Editing an antibody Fv against a Spirosoma carrier domain

A tyrosine in a loop of the target, a carrier domain-containing protein from Spirosoma, sits where the two antibody chains meet, with side chains from both VH and VL gathered around it. Beside this loop runs a helix rich in glutamine and basic residues.

Target sequence: MTNYERAFQKLQQFLSRTFTLPYSTIAAYQQLQGTLGLSEWEFTEAVVVLETHFGVVLPDEALTPRLTVGELCTLVSQQAGIPNR

Starting Fv: VH: QVQLPESGPRLVKPSETLSLTCSVSGESISSSINYWTWIRQHPGKGLEWIGNIDDDGDADYSPSLKTRLTISIDTSKNQFYLRLNSATAADTAVYYCARGGLRLYDDEFLYYGMDVWGQGTTVTVSS VL: DIVMTQSPLSLPVTPGEPASISCRSSQSLLDSNGYNYLDWYLQKPGQSPQLLIYLASNRFSGVPDRFSGSGSGTYFTLKISRVEAEDVGVYYCMQGYRLLLTFGQGTKVEIK

The predicted pose of the binder on its target:
């Protein structure tokens, strides 16, 4: 799997556990705090889960309230491609 | 062709640990979003979900078995495992491993159910 | 826990005739995207279960057109338009909506 696909996987798993929906279908266009309904706290937790898994720190200015699944996974993938973060 | 043969002892004594291995062939255990699953079937009864594990080692367990159950994974061996401590006669069953998961299609992960099953292995817990 | 209840539990059939099996869930299996997390499995005599239908109505690859699934929310139906001898076995519904994953009790389909 690519880093994008791995980030997507980890986000889906987080969402499944947060909403107790083990096989939740998600799409890249869905907004985390919009369509998917994450609270600010749950969104922050999702970001921390991804940062911890990939050993990265995402830029705060990119973590907007309208961020989609695909955009978050792209951010993670881009940061994971930077060896000395 | 993906296959999931189960292996392990067929007879387990009460109070001992029931240990099973599922060997994944035909794909890497890490190649997709898969929930590697254990399911059992008591003699003459229906199917019971036991638990699952992803390739990072994060497991979910049936609440009735959770205190005795460990599911683990070794991605380098392409295997995942079932360990059930303090076995009793009530644990006598056919044990299946299965692949549940999601597939990426047009920027969407879609649920496909448990689309591959092992052949099953019968474990008897008896003195 | 989501309880899955199948009806009937035993279904004697005549080859060439239709068959229908129902499955009720104690909670809705419908998500906000419109997917119903309900699968149907067949366990033929002496075999492992095999997937027939996923997400309530999608036939799994290689499953004959005579099998169809329908329903939404809490009530689901598996239909076999013309039963064949190879269709005998135990049919299970399963919900994939919430942990603990749960199966129905099974419906044994056998030739009269």

Every structure and binding outcome here comes from prediction, and nothing has been measured. Numbering is sequential along each chain. Antibody residues are marked VH or VL, and unmarked ones, such as that tyrosine, Y23, belong to the target. Each variant is built on and compared with the incumbent, the best design so far.

The first edit is VL D31->E, at a CDR-L1 aspartate with no consistent target contact. It ranks worse, and the complex can no longer be modelled reliably. The charge is unchanged, and the contacts do not explain why an extra methylene matters.

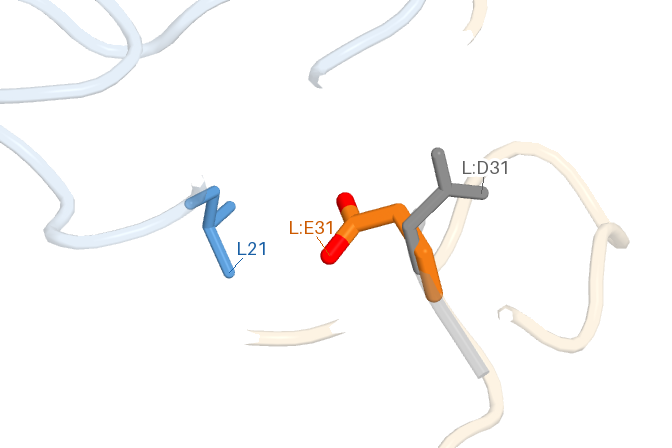
VL D31->E overlaid on the incumbent's pose near L21, with the old side chain gray, the new one orange and the target blue. Dashes in these pictures mark polar contacts in a single prediction; the text follows the consensus of the predictions, so the two can differ.

In VH Y35->F/F109->S, the tyrosine hydrogen-bonds to Q12 and lies against Q13 and Y23, while the CDR-H3 phenylalanine meets F8 and makes backbone hydrogen bonds with T25 and I26. The pair is computed to be unfavorable and yields no dependable pose. Losing the hydrophobic cover for F8 is a plausible cause, though the edits cannot be separated.

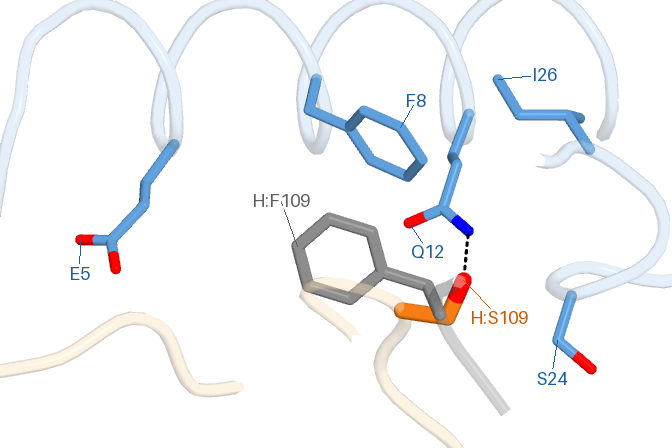
VH F109->S with target E5, F8, Q12, S24 and I26.

VH S30->R replaces a CDR-H1 serine that only grazes M1 and R6. This is predicted to impair binding, and the pose becomes uncertain. A new positive charge beside R6 may be repelled.

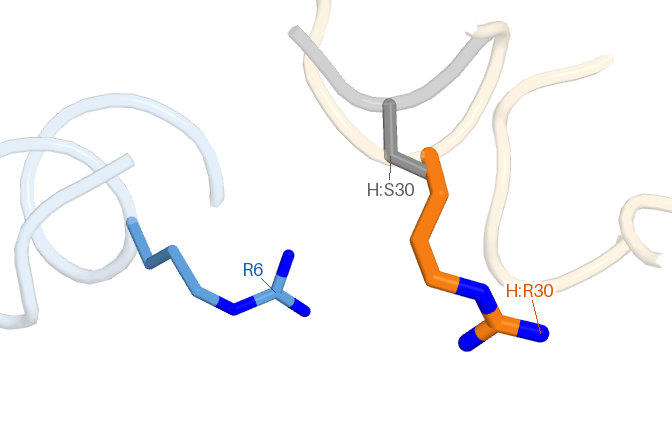
VH S30->R beside target R6.

VH L104->Y/D107->L alters CDR-H3, where the leucine rests against E5 and the aspartate lies on A28, hydrogen-bonded to it backbone to backbone. The variant ranks worse, with no reliable placement. Added bulk or the loss of the acid could disturb the loop.

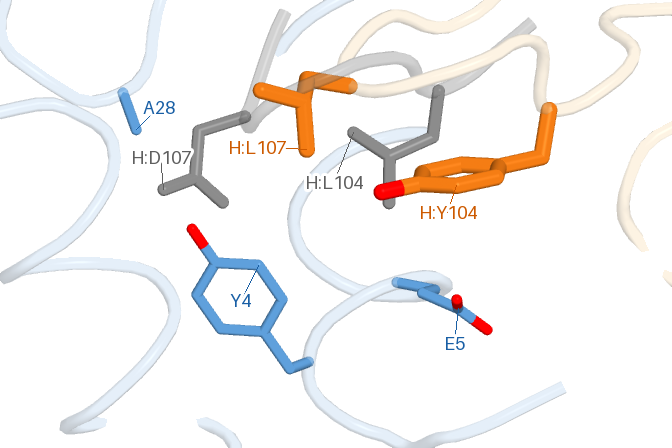
VH L104->Y/D107->L with target Y4, E5 and A28.

VH D107->F/VL Y35->N changes that same aspartate along with a CDR-L1 tyrosine that leans on T25. The result is computed to be unfavorable, again without a trustworthy pose. Both variants with a hydrophobic residue at VH 107 lose ground, suggesting a polar preference, but each carries another edit.

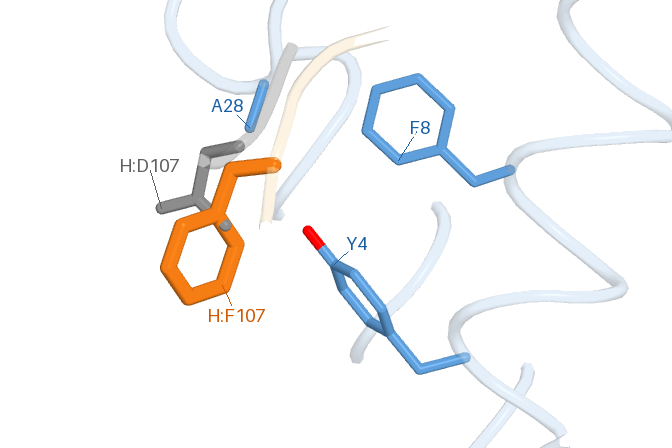
VH D107->F with target Y4, F8 and A28.

VH D54->R/F109->L reverses the charge of a CDR-H2 aspartate that forms a salt bridge with K10 and a hydrogen bond with Q13, and trims the phenylalanine next to F8. It is predicted to improve binding and becomes the incumbent. VH L109 fits against F8, Q12 and I26 and keeps the backbone bond to I26. VH R54 lies along Q13, although close to the like charge of R17. Elsewhere VH L104 reaches F8, VH D107 hydrogen-bonds to Y4, and VL Y37 meets L21. Leucine, unlike serine, remains hydrophobic and may let CDR-H3 seat more closely, but neither edit can be credited alone.

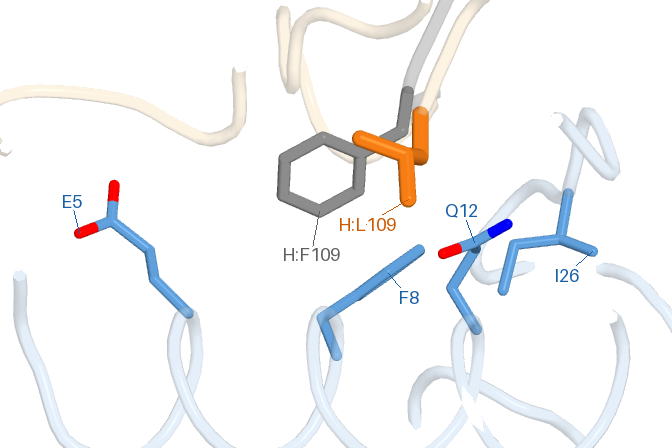
VH F109->L with target E5, F8, Q12 and I26.

VH G101->V adds a branched side chain at a CDR-H3 glycine that has no lasting target contact. It ranks far worse, and no convincing complex emerges. The loop may need glycine's backbone freedom, or simply lack room for valine.

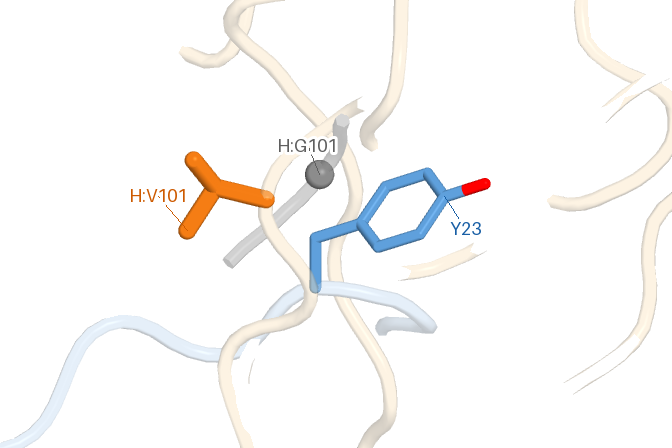
VH G101->V overlaid on the incumbent's pose near target Y23.

VL G96->Y changes a CDR-L3 glycine that just brushes L21, P22 and Y23. Binding is predicted to be greatly impaired, and the pose is unresolved. An aromatic ring probably overfills the space beside Y23.

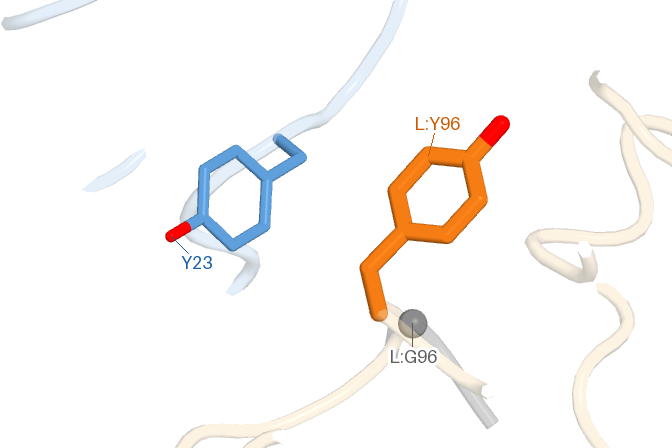
VL G96->Y beside target Y23.

VH S32->Y/Y35->V enlarges a serine in glancing contact with M1 and shrinks the tyrosine lying against Y23. This is computed to be strongly unfavorable, leaving no credible pose. The new ring could crowd the helix, or valine could fall short of Y23.

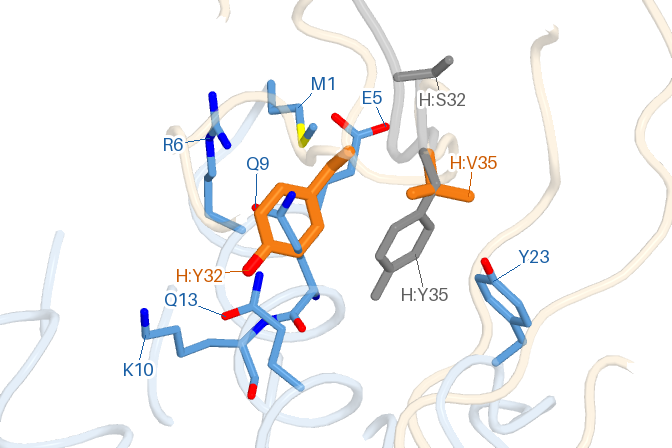
VH S32->Y/Y35->V overlaid on the incumbent's pose, with target residues including M1, Q9 and Y23.

VH L102->Y replaces a CDR-H3 leucine nestled against Q12 and Y23. The variant ranks worse. The tyrosine still contacts Y23 and hydrogen-bonds to Q12 and the backbone of P22 and Y23, but VH Y111 loses a backbone hydrogen bond to T25. The larger polar ring may shift its neighbors, so new hydrogen bonds need not mean a better fit.

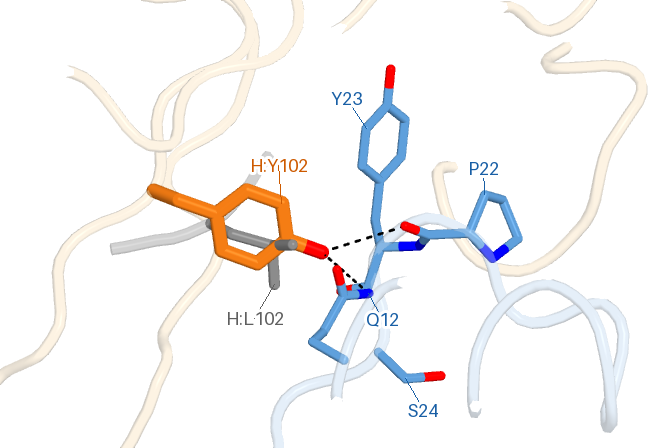
VH L102->Y with target Q12, P22, Y23 and S24.

VL N33->F/Y37->L edits CDR-L1, where the asparagine skims T25, Q30, T35 and L36, and the tyrosine touches L21 and hydrogen-bonds to the T25 backbone. The pair is predicted to impair binding severely, and its placement is uncertain. Neither new side chain can hydrogen-bond, which may suit this polar stretch poorly.

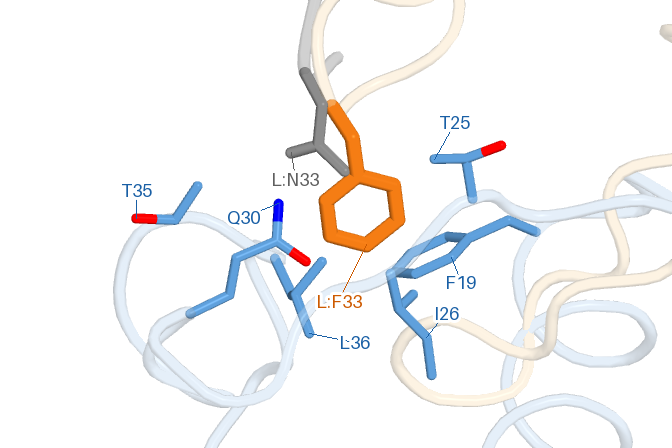
VL N33->F overlaid on the incumbent's pose, with target residues including T25, Q30, T35 and L36.

VL Y37->T changes that tyrosine alone, with its L21 contact and T25 bond. It ranks far worse and gives no dependable model. Threonine has a hydroxyl too, but is probably too short to put it in the same place.

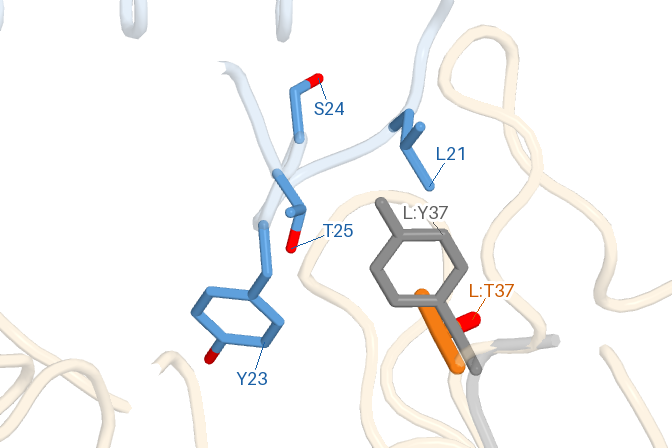
VL Y37->T overlaid on the incumbent's pose, with target L21, Y23, S24 and T25.

VL G96->A returns to the glycine that brushes L21, P22 and Y23. The edit is computed to be favorable and is carried forward. The new methyl group settles against Y23. Taken with the tyrosine variant, this suggests a small gap that a methyl fills and a ring overflows.

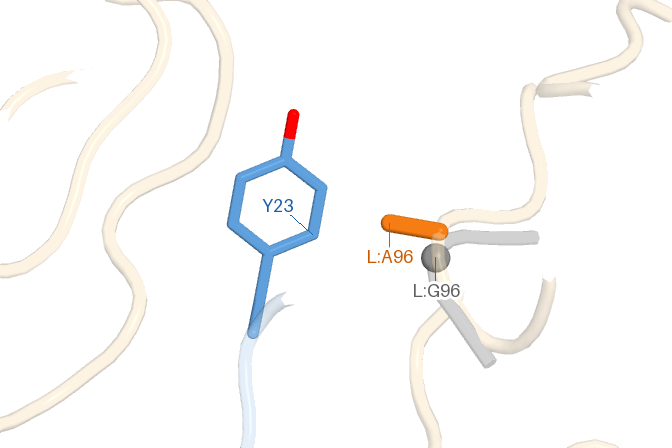
VL G96->A beside target Y23.

VH D55->L/VL R98->G replaces an aspartate salt-bridged to R6 and an arginine that lies on T20 and hydrogen-bonds to its backbone. The variant is computed to be highly unfavorable, with no reliable pose. It removes polar anchors from both the helix and the loop, and either loss could be responsible.

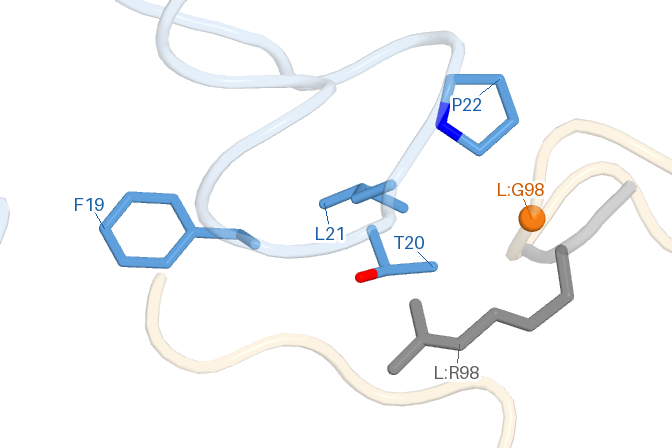
VL R98->G overlaid on the incumbent's pose, with target F19, T20, L21 and P22.

VL Y37->K revisits the tyrosine, which now lies against L21 and Y23 while bonding to the T25 backbone. It ranks worse. Lysine hydrogen-bonds to T25 and the Y23 backbone, and VH D60 gains a salt bridge with R17, but VL R98 lets go of T20 and VH Y111 loses its bond to T25. Lysine has the reach without the flat ring, so this position seems to want both an aromatic surface and a polar tip.

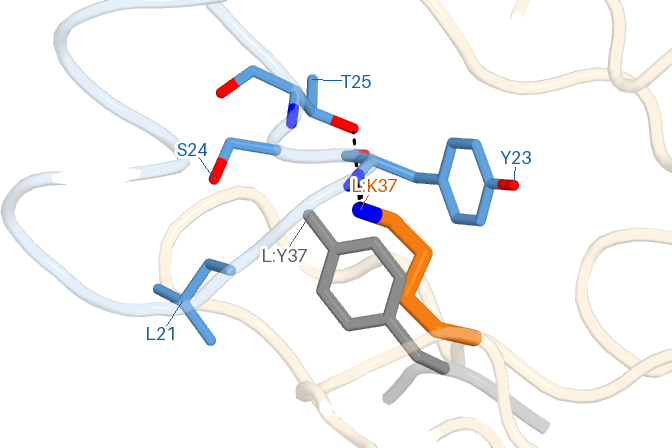
VL Y37->K with target L21, Y23, S24 and T25.

VL Y97->G removes a CDR-L3 ring that rests on L21. This is predicted to impair binding. Glycine makes only faint contact with T20, L21 and P22, and neighboring VL R98 loses its hold on T20. The tyrosine likely both covers L21 and steadies the loop.

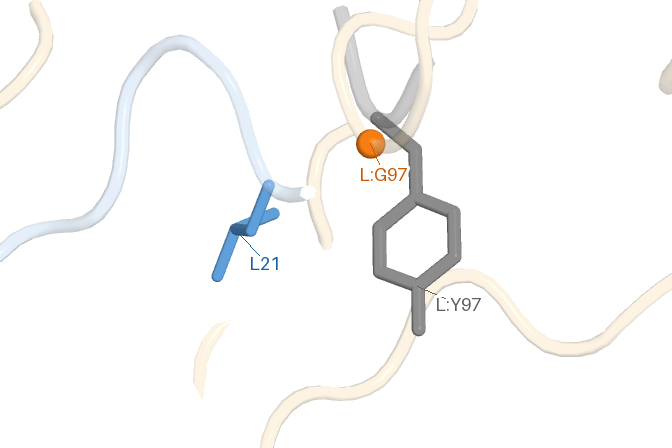
VL Y97->G beside target L21.

VH I33->N/Y35->I replaces an isoleucine touching M1 and Q9, and the tyrosine that now lies against Y23 and hydrogen-bonds to the P22 backbone. The variant ranks better and takes over as incumbent. VH N33 keeps the Q9 contact and VH I35 keeps Y23, while CDR-H2 gains hydrogen bonds from VH R54 to Q12 and VH D56 to Q13, plus a salt bridge from VH D60 to R17. The pair may let CDR-H2 approach the helix more closely. Tyrosine is evidently dispensable at VH 35, and the earlier losses with phenylalanine and valine may reflect their partner edits.

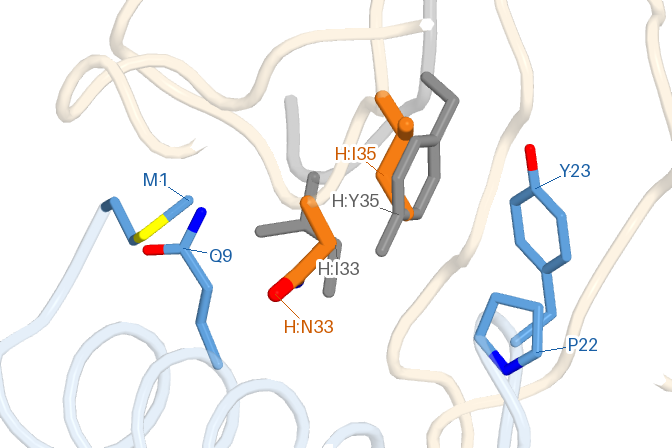
VH I33->N/Y35->I with target M1, Q9, P22 and Y23.

VH N33->S/L102->S shortens the asparagine on Q9 and the leucine against Q12 and Y23. It ranks far worse. VH S33 still meets Q9, but VH S102 has no persistent target contact. VH M114 also leaves Y23, VL Y37 leaves L21, and the salt bridge from VH D55 to R6 disappears. A cavity at VH 102 is the likelier cause, though this variant does not isolate it.

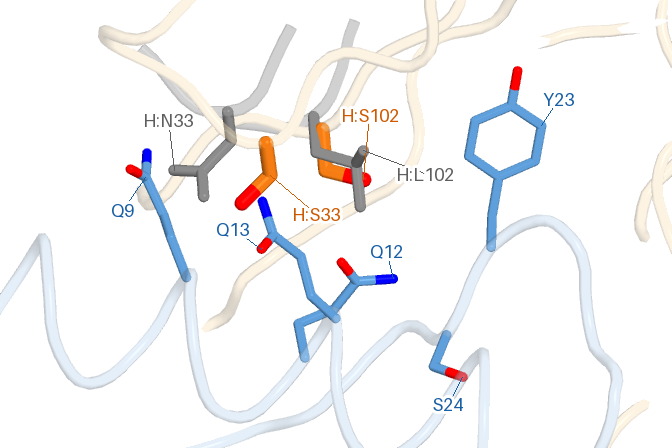
VH N33->S/L102->S with target Q9, Q12, Q13, Y23 and S24.

The best design overall carries VH I33->N/Y35->I/D54->R/F109->L and VL G96->A. It ranks far better than the start, and its interface is predicted with confidence.

Final Fv: VH: QVQLPESGPRLVKPSETLSLTCSVSGESISSSNNIWTWIRQHPGKGLEWIGNIRDDGDADYSPSLKTRLTISIDTSKNQFYLRLNSATAADTAVYYCARGGLRLYDDELLYYGMDVWGQGTTVTVSS VL: DIVMTQSPLSLPVTPGEPASISCRSSQSLLDSNGYNYLDWYLQKPGQSPQLLIYLASNRFSGVPDRFSGSGSGTYFTLKISRVEAEDVGVYYCMQAYRLLLTFGQGTKVEIK

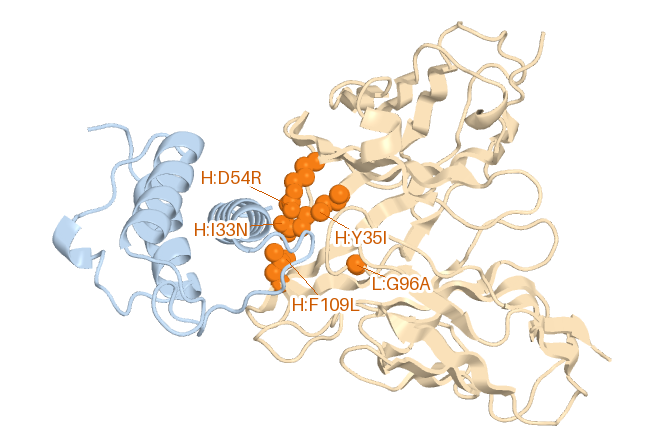
The final complex, with the target pale blue, the Fv pale orange and the side chains that differ from the start as orange spheres.

The predictions favor a close hydrophobic fit around Y23, made by VH I35, L102, Y111 and M114 and by VL Y37, A96 and L101. Size matters here, with alanine preferred at VL 96, leucine at VH 102 and glycine at VH 101. Along the same target loop, they favor tyrosines at VL 37 and 97 to cover L21, with hydrogen bonds from VL Y37 to T25 and from VL R98 to the F19 and T20 backbone.

On the helix, the models favor leucines at VH 104 and 109 against F8, with CDR-H3 held by backbone bonds to I26 and A28. The acids VH D55, D56, D58 and D60 meet R6, K10 and R17, while VH R54 hydrogen-bonds to Q12 and S16. The predictions argue against a positive charge beside R6, extra bulk at VH 101, VH 102 or VL 96, and removing the rings and leucines that cover L21, Y23 and F8 without a hydrophobic replacement that fits.